Q: The target is a DUF4194 domain-containing protein from Corynebacterium.

Target sequence: MADDTKLSDFDTGTLTLAQRRALVKLIKGPFVSASNSADAEDFHVISESRKEIASQLDNLFLTLIVDDTAGIAYTKVWDTDLEGMRKLLRAKPLNFVETITILHLRRQLAKANPNERTIVDKTEVFEATAPYQTAQGTDHTKQARNFDSAWNNLVKSKVVVPTPTPNRFEVSQVLRVVFSSDEIKAVTRSFEEMLEDTDE

Starting minibinder sequence: MEFRFVDERLSIVGDVDSMEIEYIARLRDDNGDEHPGRIRLVRDEDGIRVEADASNNKAVIKEMLARLIRILRLAQ

A model of the two together, with the target as the first chain:
């Protein structure tokens, strides 16, 4: 009813509580997944209220993307000539250790059955990525500290999610979409071509 | 000539239809001299554009490209 959208005396919002909860999750990001029990109801609401939720996100220069096959909903910052707006909304880039860790996690997803959870051990991820920290600090203690900082940031962004088992984390399926295998292969091929062209 | 990487910064920013990579490094050669280098790639709907700058030192660019390729293969 109309009263379902008025949540306080001064409320001028047009969405129900359920729609607003889903909207807030989309804004916080990075995604809403039908396969995540904490998100499943929110994904259902997004799917049924697509027009209403997309309209609110458009006011924030965010496009709603719903992938019904993958069961994932997320937002994308408008790719527009409003250059000043793009800088204002641009996310902070990942640091080196975060980046190599995400690349490793993406490979673990590629090896895994996409219909099943991908669980990793934090210590094993550190051991697999530590050799790539060869610049400053071949010091194992410094490498571990850098990794812990990066890992904590990946937990905050829900790229990895704690499980009840210590040191065990579930890898987000969103890494299949954001860092697709085809894009990574295309970029890698471009660098390979450039390497061939710089031969003397 | 052999190079050791002494400082690296790698940034990947992207979404489902675009990607920007910036890789900045300093390499130390056998003489102890340090050489900076930078590689930037943008991929979007219009294609891929790549820039590389190491003060005309092609050997530094080759080493950085080789390492960047190995890093990207972590995801493959």
């Amino acid at each position: 009813m109309a009263d379902d959208t008025k949540l306080s005396d001064f409320d001028t919002g047009t969405l129900t509580l359920a729609q607003r909860r889903a909207l807030v999750k989309l804004i916080k990001g990075p995604f809403v997944s039908a396969s995540n029990s904490a998100d499943a109801e929110d994904f259902h609401v997004i799917s049924e209220s697509r027009k209403e939720i997309a309209s609110q996100l458009d006011n924030l220069f965010l496009t709603l993307i719903v992938d019904d096959t993958a069961g994932i909903a997320y937002t994308k910052v408008w790719d527009t000539d409003l250059e000043g707006m793009r800088k204002l909304l641009r996310a902070k880039p990942l640091n080196f250790v975060e980046t190599i860790t995400i690349l490793h996690l993406r490979r673990q997803l590629a090896k895994a059955n996409p219909n099943e959870r991908t669980i990793v051990d934090k210590t094993e991820v550190f051991e697999a990525t530590a050799p790539y920290q060869t610049a400053q600090g071949t010091d194992h203690t410094k490498q571990a500290r850098n990794f812990d900082s990066a890992w904590n940031n990946l937990v905050k962004s829900k790229v990895v999610v704690p499980t009840p088992t210590p040191n065990r984390f579930e890898v987000s399926q969103v890494l299949r979409v954001v860092f697709s295998s085809d894009e990574i292969k295309a970029v890698t091929r471009s660098f390979e071509e450039m390497l061939e062209d710089t031969d003397e | 000539m052999e190079f050791r990487f002494v400082d690296e910064r790698l940034s990947i920013v992207g979404d489902v239809d675009s990607m920007e990579i910036e890789y900045i490094a300093r390499l130390r050669d056998d003489n102890g001299d340090e050489h900076p280098g930078r590689i930037r790639l943008v991929r979007d709907e219009d294609g891929i554009r790549v820039e590389a700058d190491a003060s005309n030192n092609k050997a530094v660019i080759k080493e950085m490209l080789a390492r960047l390729i190995r890093i990207l293969r972590l995801a493959q």

A: All structures and binding outcomes here are computed predictions, with no experimental measurements behind them.

Q: What does p.Val6Leu/p.Asp15Glu/p.Lys62Arg do in the binder?

A: Predicted binding is about the same, so the starting design remains the reference. Leu6 loses a faint contact with target Ala135. Glu15 forms a salt bridge to target Lys76, but binder Asp17 loses its own. Arg62 keeps the salt bridge to target Asp199 while packing less widely than lysine.

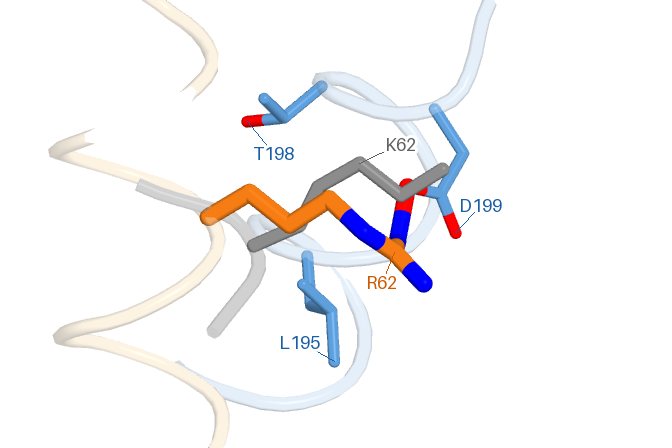
Binder p.Lys62Arg, with the old side chain gray, the new one orange, and target Leu195, Thr198 and Asp199 blue. Dashes in these pictures mark polar contacts in a single prediction; the text counts only contacts that most of the models share.

Q: And p.Glu8Asp/p.Ile48Leu/p.Ile69Val?

A: This mutant is predicted to impair binding greatly. On the binder's strands, the shorter Asp8 loses target Ala135 and only grazes Phe96, while Leu48 gives up most packing against target Ala186 and Ser190. Helical Val69 still meets target Phe191 and Glu192. Looser packing may explain the loss, though no single mutation can be blamed.

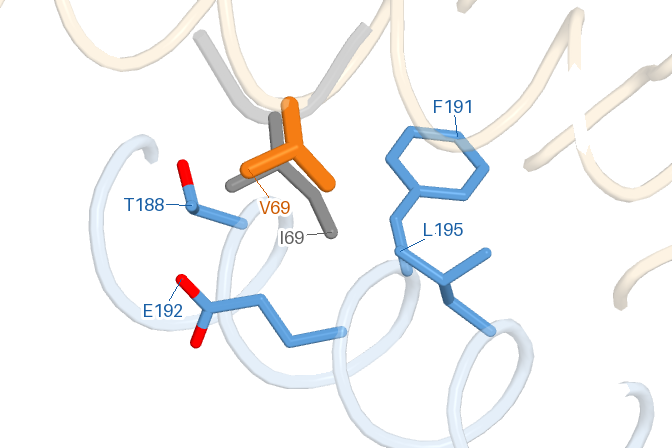
Binder p.Ile69Val beside target Thr188, Phe191, Glu192 and Leu195.

Q: How does p.Gly14Gln/p.Met19Leu/p.Gln76Phe fare?

A: Predicted binding is stronger, and this becomes the reference. In the binder's first strand, where glycine only brushes target Val178, Gln14 makes hydrogen bonds with target Lys76, Phe179 and Glu183. Leu19 keeps just a light touch on target Val187. Terminal Phe76 trades a hydrogen bond to target Thr188 for packing, and still lies against Ile184 and Lys185. New polar bonds and a broader nonpolar surface could both help, but their effects are not separated.

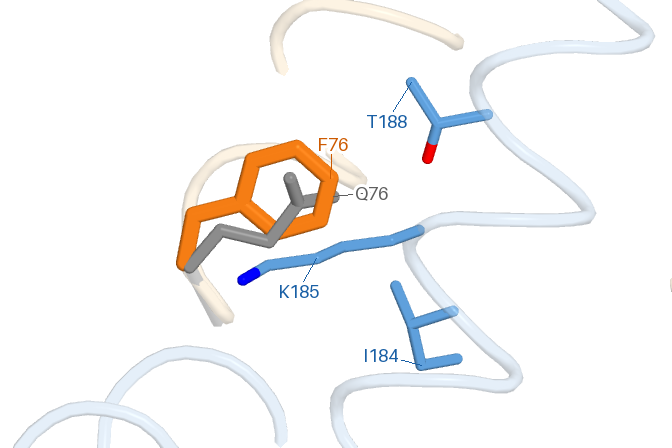
Binder p.Gln76Phe with target Ile184, Lys185 and Thr188.

Q: What about p.Arg73Lys?

A: Predicted binding is essentially unchanged, and the reference stays. Lysine preserves the binder helix's salt bridge to target Glu192 and adds packing against Thr188, suggesting that either positive side chain serves.

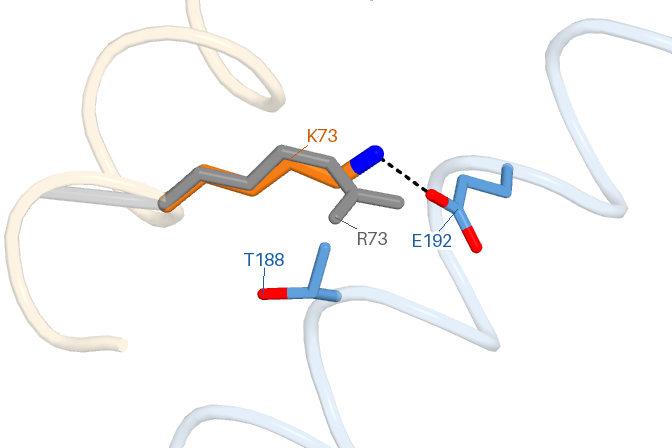
Binder p.Arg73Lys near target Thr188 and Glu192.

Q: What does p.Val6Leu do alone?

A: It leaves predicted binding about level. This first-strand position loses a backbone hydrogen bond to target Gln136, and leucine only skims Ala135, so that bond seems to contribute little.

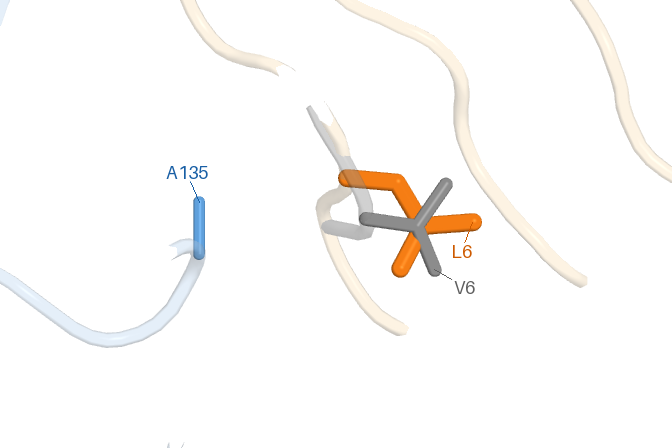
Binder p.Val6Leu near target Ala135, with the old binder overlaid on the new pose.

Q: And p.Val6Ile/p.Leu41Phe/p.Lys62Arg?

A: The complex is predicted to be about as stable as the reference. Ile6 also loses the bond to target Gln136, and Arg62 retains the salt bridge to target Asp199. In the binder's third strand, Phe41 covers target Val187 and Phe191 as leucine does, so the ring appears to fit without reaching new partners.

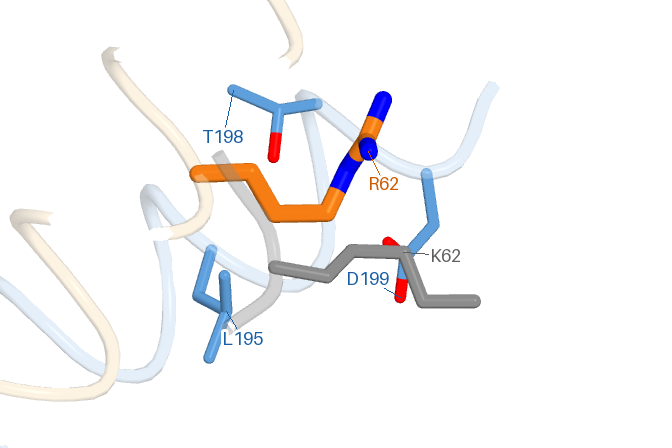
Binder p.Lys62Arg alongside target Leu195, Thr198 and Asp199.

Q: What happens with p.Phe5His/p.Leu74Phe/p.Ala75Thr?

A: Predicted binding is far weaker. In the reference, the helix's Leu74 nestles against target Ile100, Leu103 and Tyr132, binder Ala75 meets target Leu103, and binder Phe5 is peripheral. Larger side chains might crowd the helix end, but the mutant cannot be placed reliably on the target, so its contacts are unknown.

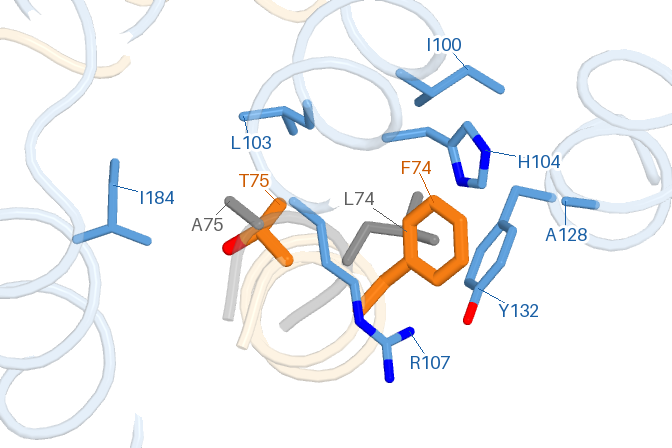
Binder p.Leu74Phe/p.Ala75Thr among target residues including Ile100, Leu103, Tyr132 and Ile184.

Q: How about p.Arg43Lys?

A: There is no appreciable change in predicted binding. This third-strand residue exchanges a salt bridge with target Glu183 for packing against Val187. Either the bridge matters little or the packing compensates.

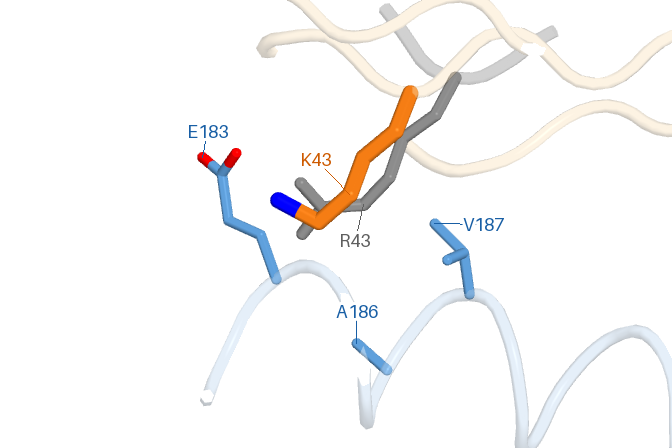
Binder p.Arg43Lys with target Glu183, Ala186 and Val187.

Q: And p.Arg73Met?

A: This mutation is predicted to destabilize the complex. Uncharged methionine loses the salt bridge to target Glu192 and hardly reaches Thr188. Since lysine is tolerated here, positive charge is probably what matters.

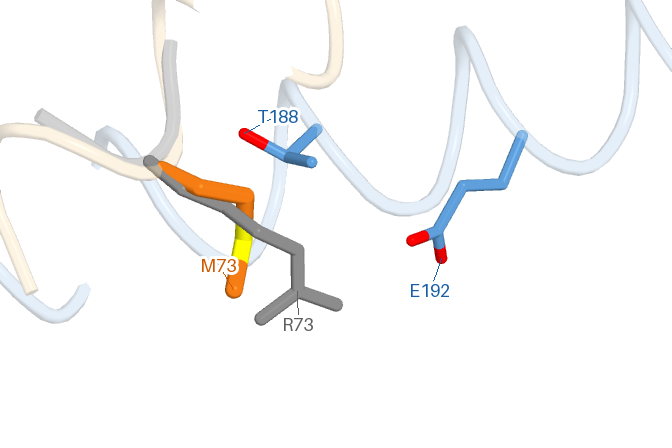
Binder p.Arg73Met beside target Thr188 and Glu192.

Q: What does p.Glu8Phe/p.Ala66Val/p.Ile71Met do?

A: It is predicted to impair binding severely. Phe8 keeps target Phe96 but loses Thr134. On the binder helix, Val66 packs more fully against target Leu195 and Met71 adds target Ile100, while binder Arg67 loses its hydrogen bond to the backbone of target Tyr132. The extra nonpolar contact may not offset a looser hold around target Tyr132 and Thr134, though each mutation's share is unknown.

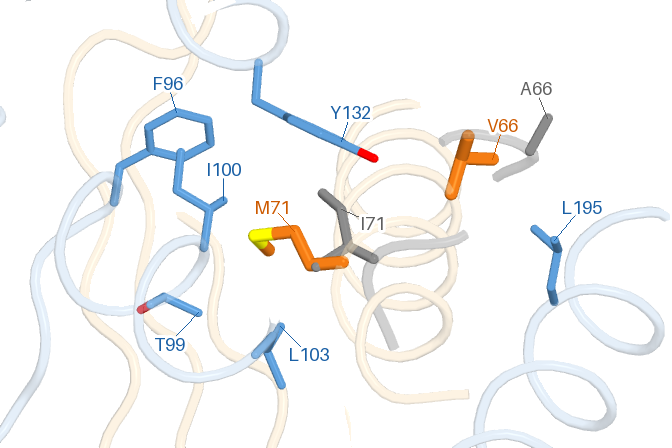
Binder p.Ala66Val/p.Ile71Met with target residues including Phe96, Ile100, Tyr132 and Leu195.

Q: What about p.Ile61Asn?

A: Predicted binding holds steady. Isoleucine at this helix position only brushes target Thr198, and asparagine makes no lasting contact, so there seems to be little to lose.

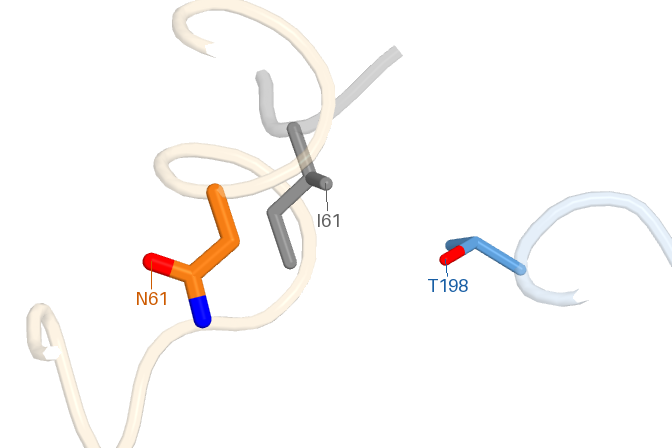
Binder p.Ile61Asn near target Thr198.

Q: And p.Lys62Ser?

A: The predicted effect on binding is neutral. Lysine's packing against target Leu195, Thr198 and Asp199 disappears, and its salt bridge to Asp199 becomes a hydrogen bond from serine. Neither length nor charge appears essential at this helix position.

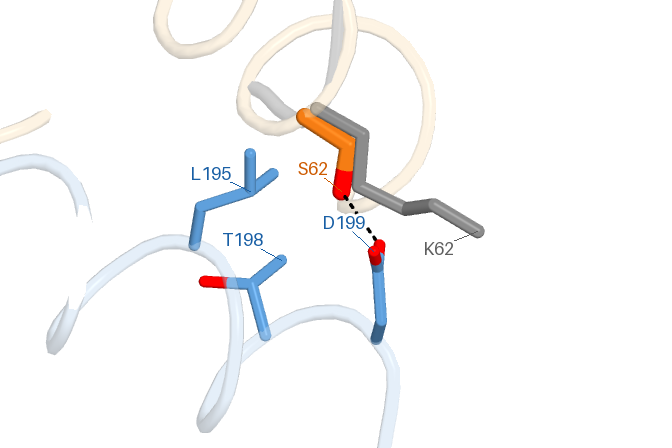
Binder p.Lys62Ser with target Leu195, Thr198 and Asp199.

Q: How does p.Leu72Asp fare?

A: It is predicted to destabilize the complex greatly. Leucine on the binder helix rests against target Phe191, whereas aspartate contacts and hydrogen-bonds to Thr188. Binder Ile21, Ile39 and Ile69 also lose packing against target Val187, Phe191 and Leu195, respectively. A hydrogen bond probably cannot repay the cost of putting a charge in this nonpolar patch.

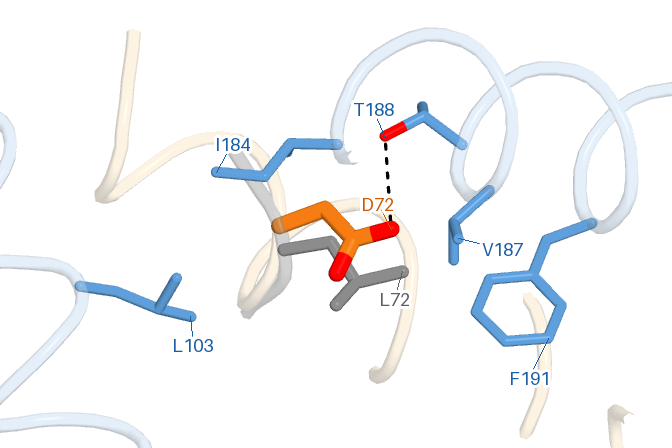
Binder p.Leu72Asp amid target Leu103, Ile184, Val187, Thr188 and Phe191.

Q: What happens with p.Asp15Gln/p.Ile48Thr/p.Ile69Tyr?

A: Predicted binding is much weaker, and no dependable bound arrangement emerges. In the reference, binder Asp15 lies near target Asp79, binder Ile48 grazes target Ser190, and binder Ile69 fits against target Phe191, Glu192 and Leu195. Tyrosine may be too bulky there, but the other mutations cannot be ruled out.

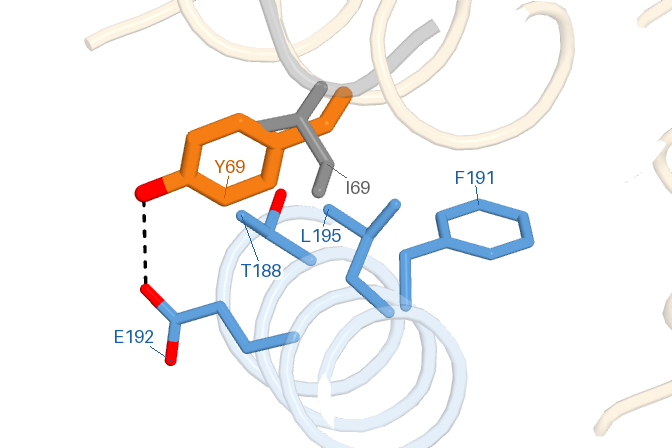
Binder p.Ile69Tyr with target Thr188, Phe191, Glu192 and Leu195.

Q: What does p.Asp15Glu do alone?

A: It is predicted to improve binding greatly, and this mutant becomes the reference. Asp15, in the binder's first strand, sits close to the likewise negative target Asp79. Glutamate keeps the charge but has no persistent target contact, so its extra length may let it escape the repulsion. That inference is tentative: the same mutation brings no net gain in the starting design alongside p.Val6Leu/p.Lys62Arg, suggesting that context matters.

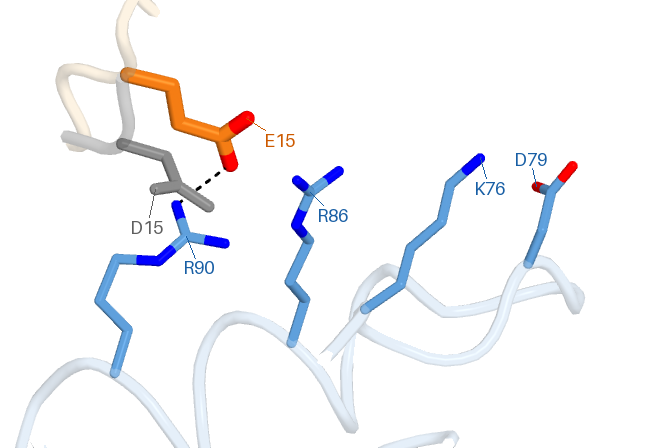
Binder p.Asp15Glu with target Lys76, Asp79, Arg86 and Arg90.

Q: And p.Leu65Asp?

A: Predicted binding becomes far weaker. Like leucine, aspartate at this helix position contacts target Phe191, Met194 and Leu195, and it adds a hydrogen bond to the Leu195 backbone. Elsewhere, binder Glu8 loses its hold on target Thr134. The likely penalty is stripping water from a carboxylate to place it among hydrophobic side chains.

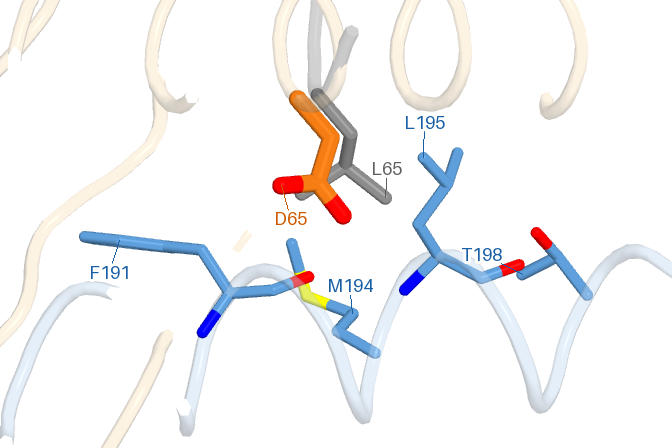
Binder p.Leu65Asp beside target Phe191, Met194, Leu195 and Thr198.

Q: How about p.Asn31Asp/p.Arg43Lys/p.Lys62Arg?

A: This combination is predicted to impair binding. Binder loop position 31 has no stable target contact before or after. Lys43 packs more firmly against target Val187, and Arg62 swaps the salt bridge with target Asp199 for a hydrogen bond to the Thr198 backbone. Target Thr134 switches partners from binder Glu8 to Arg67. These contacts do not clearly explain the loss, as the mutations at 43 and 62 also occur in neutral mutants.

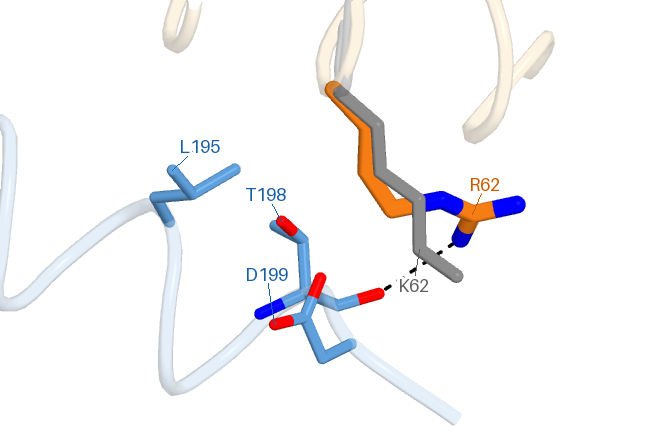
Binder p.Lys62Arg near target Leu195, Thr198 and Asp199.

Q: Which design is best overall?

A: The one carrying p.Gly14Gln/p.Asp15Glu/p.Met19Leu/p.Gln76Phe. Its predicted binding is far stronger than the starting design's, and its interface is modelled with confidence.

Final sequence: MEFRFVDERLSIVQEVDSLEIEYIARLRDDNGDEHPGRIRLVRDEDGIRVEADASNNKAVIKEMLARLIRILRLAF

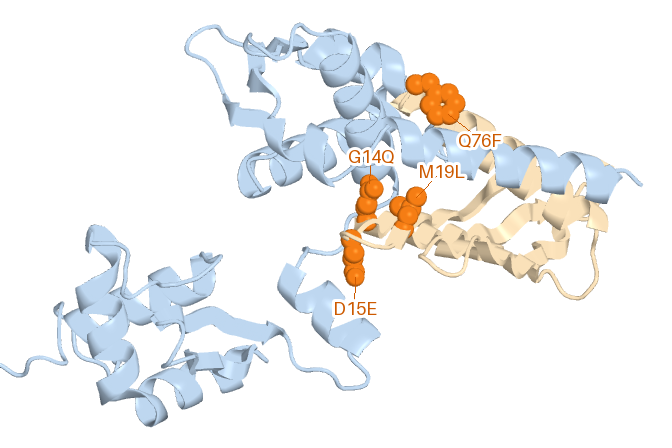
The whole final complex, with the target pale blue, the binder pale orange, and side chains that differ from the start as orange spheres.

Q: What does this target want from a binder?

A: The predictions favor nonpolar cover over target Val187, Phe191, Met194 and Leu195. The binder helix supplies Leu65, Leu68, Ile69 and Leu72, and its strands add Ile21, Ile39, Leu41 and Val50. The evidence is clearest at 65 and 72, where aspartate alone is very costly. Binder Leu10, Ile71, Leu74 and Ala75 cover a second patch around target Phe96, Ile100 and Leu103.

Around these patches, the predictions favor a positive side chain at binder position 73 facing target Glu192, and binder Gln14, Leu19 and Phe76 as a set, with glutamate over aspartate at 15 in that setting. Binder Glu8 and Arg67 provide hydrogen bonds that may be worth keeping, while positions 6, 43, 61 and 62 each tolerate the single mutation tried.

The changes to avoid are negative charge in the hydrophobic center and loss of positive charge at binder position 73. Extra bulk at 69, 74 or 75 and replacement of Glu8 also look risky, though that evidence comes only from combined mutations.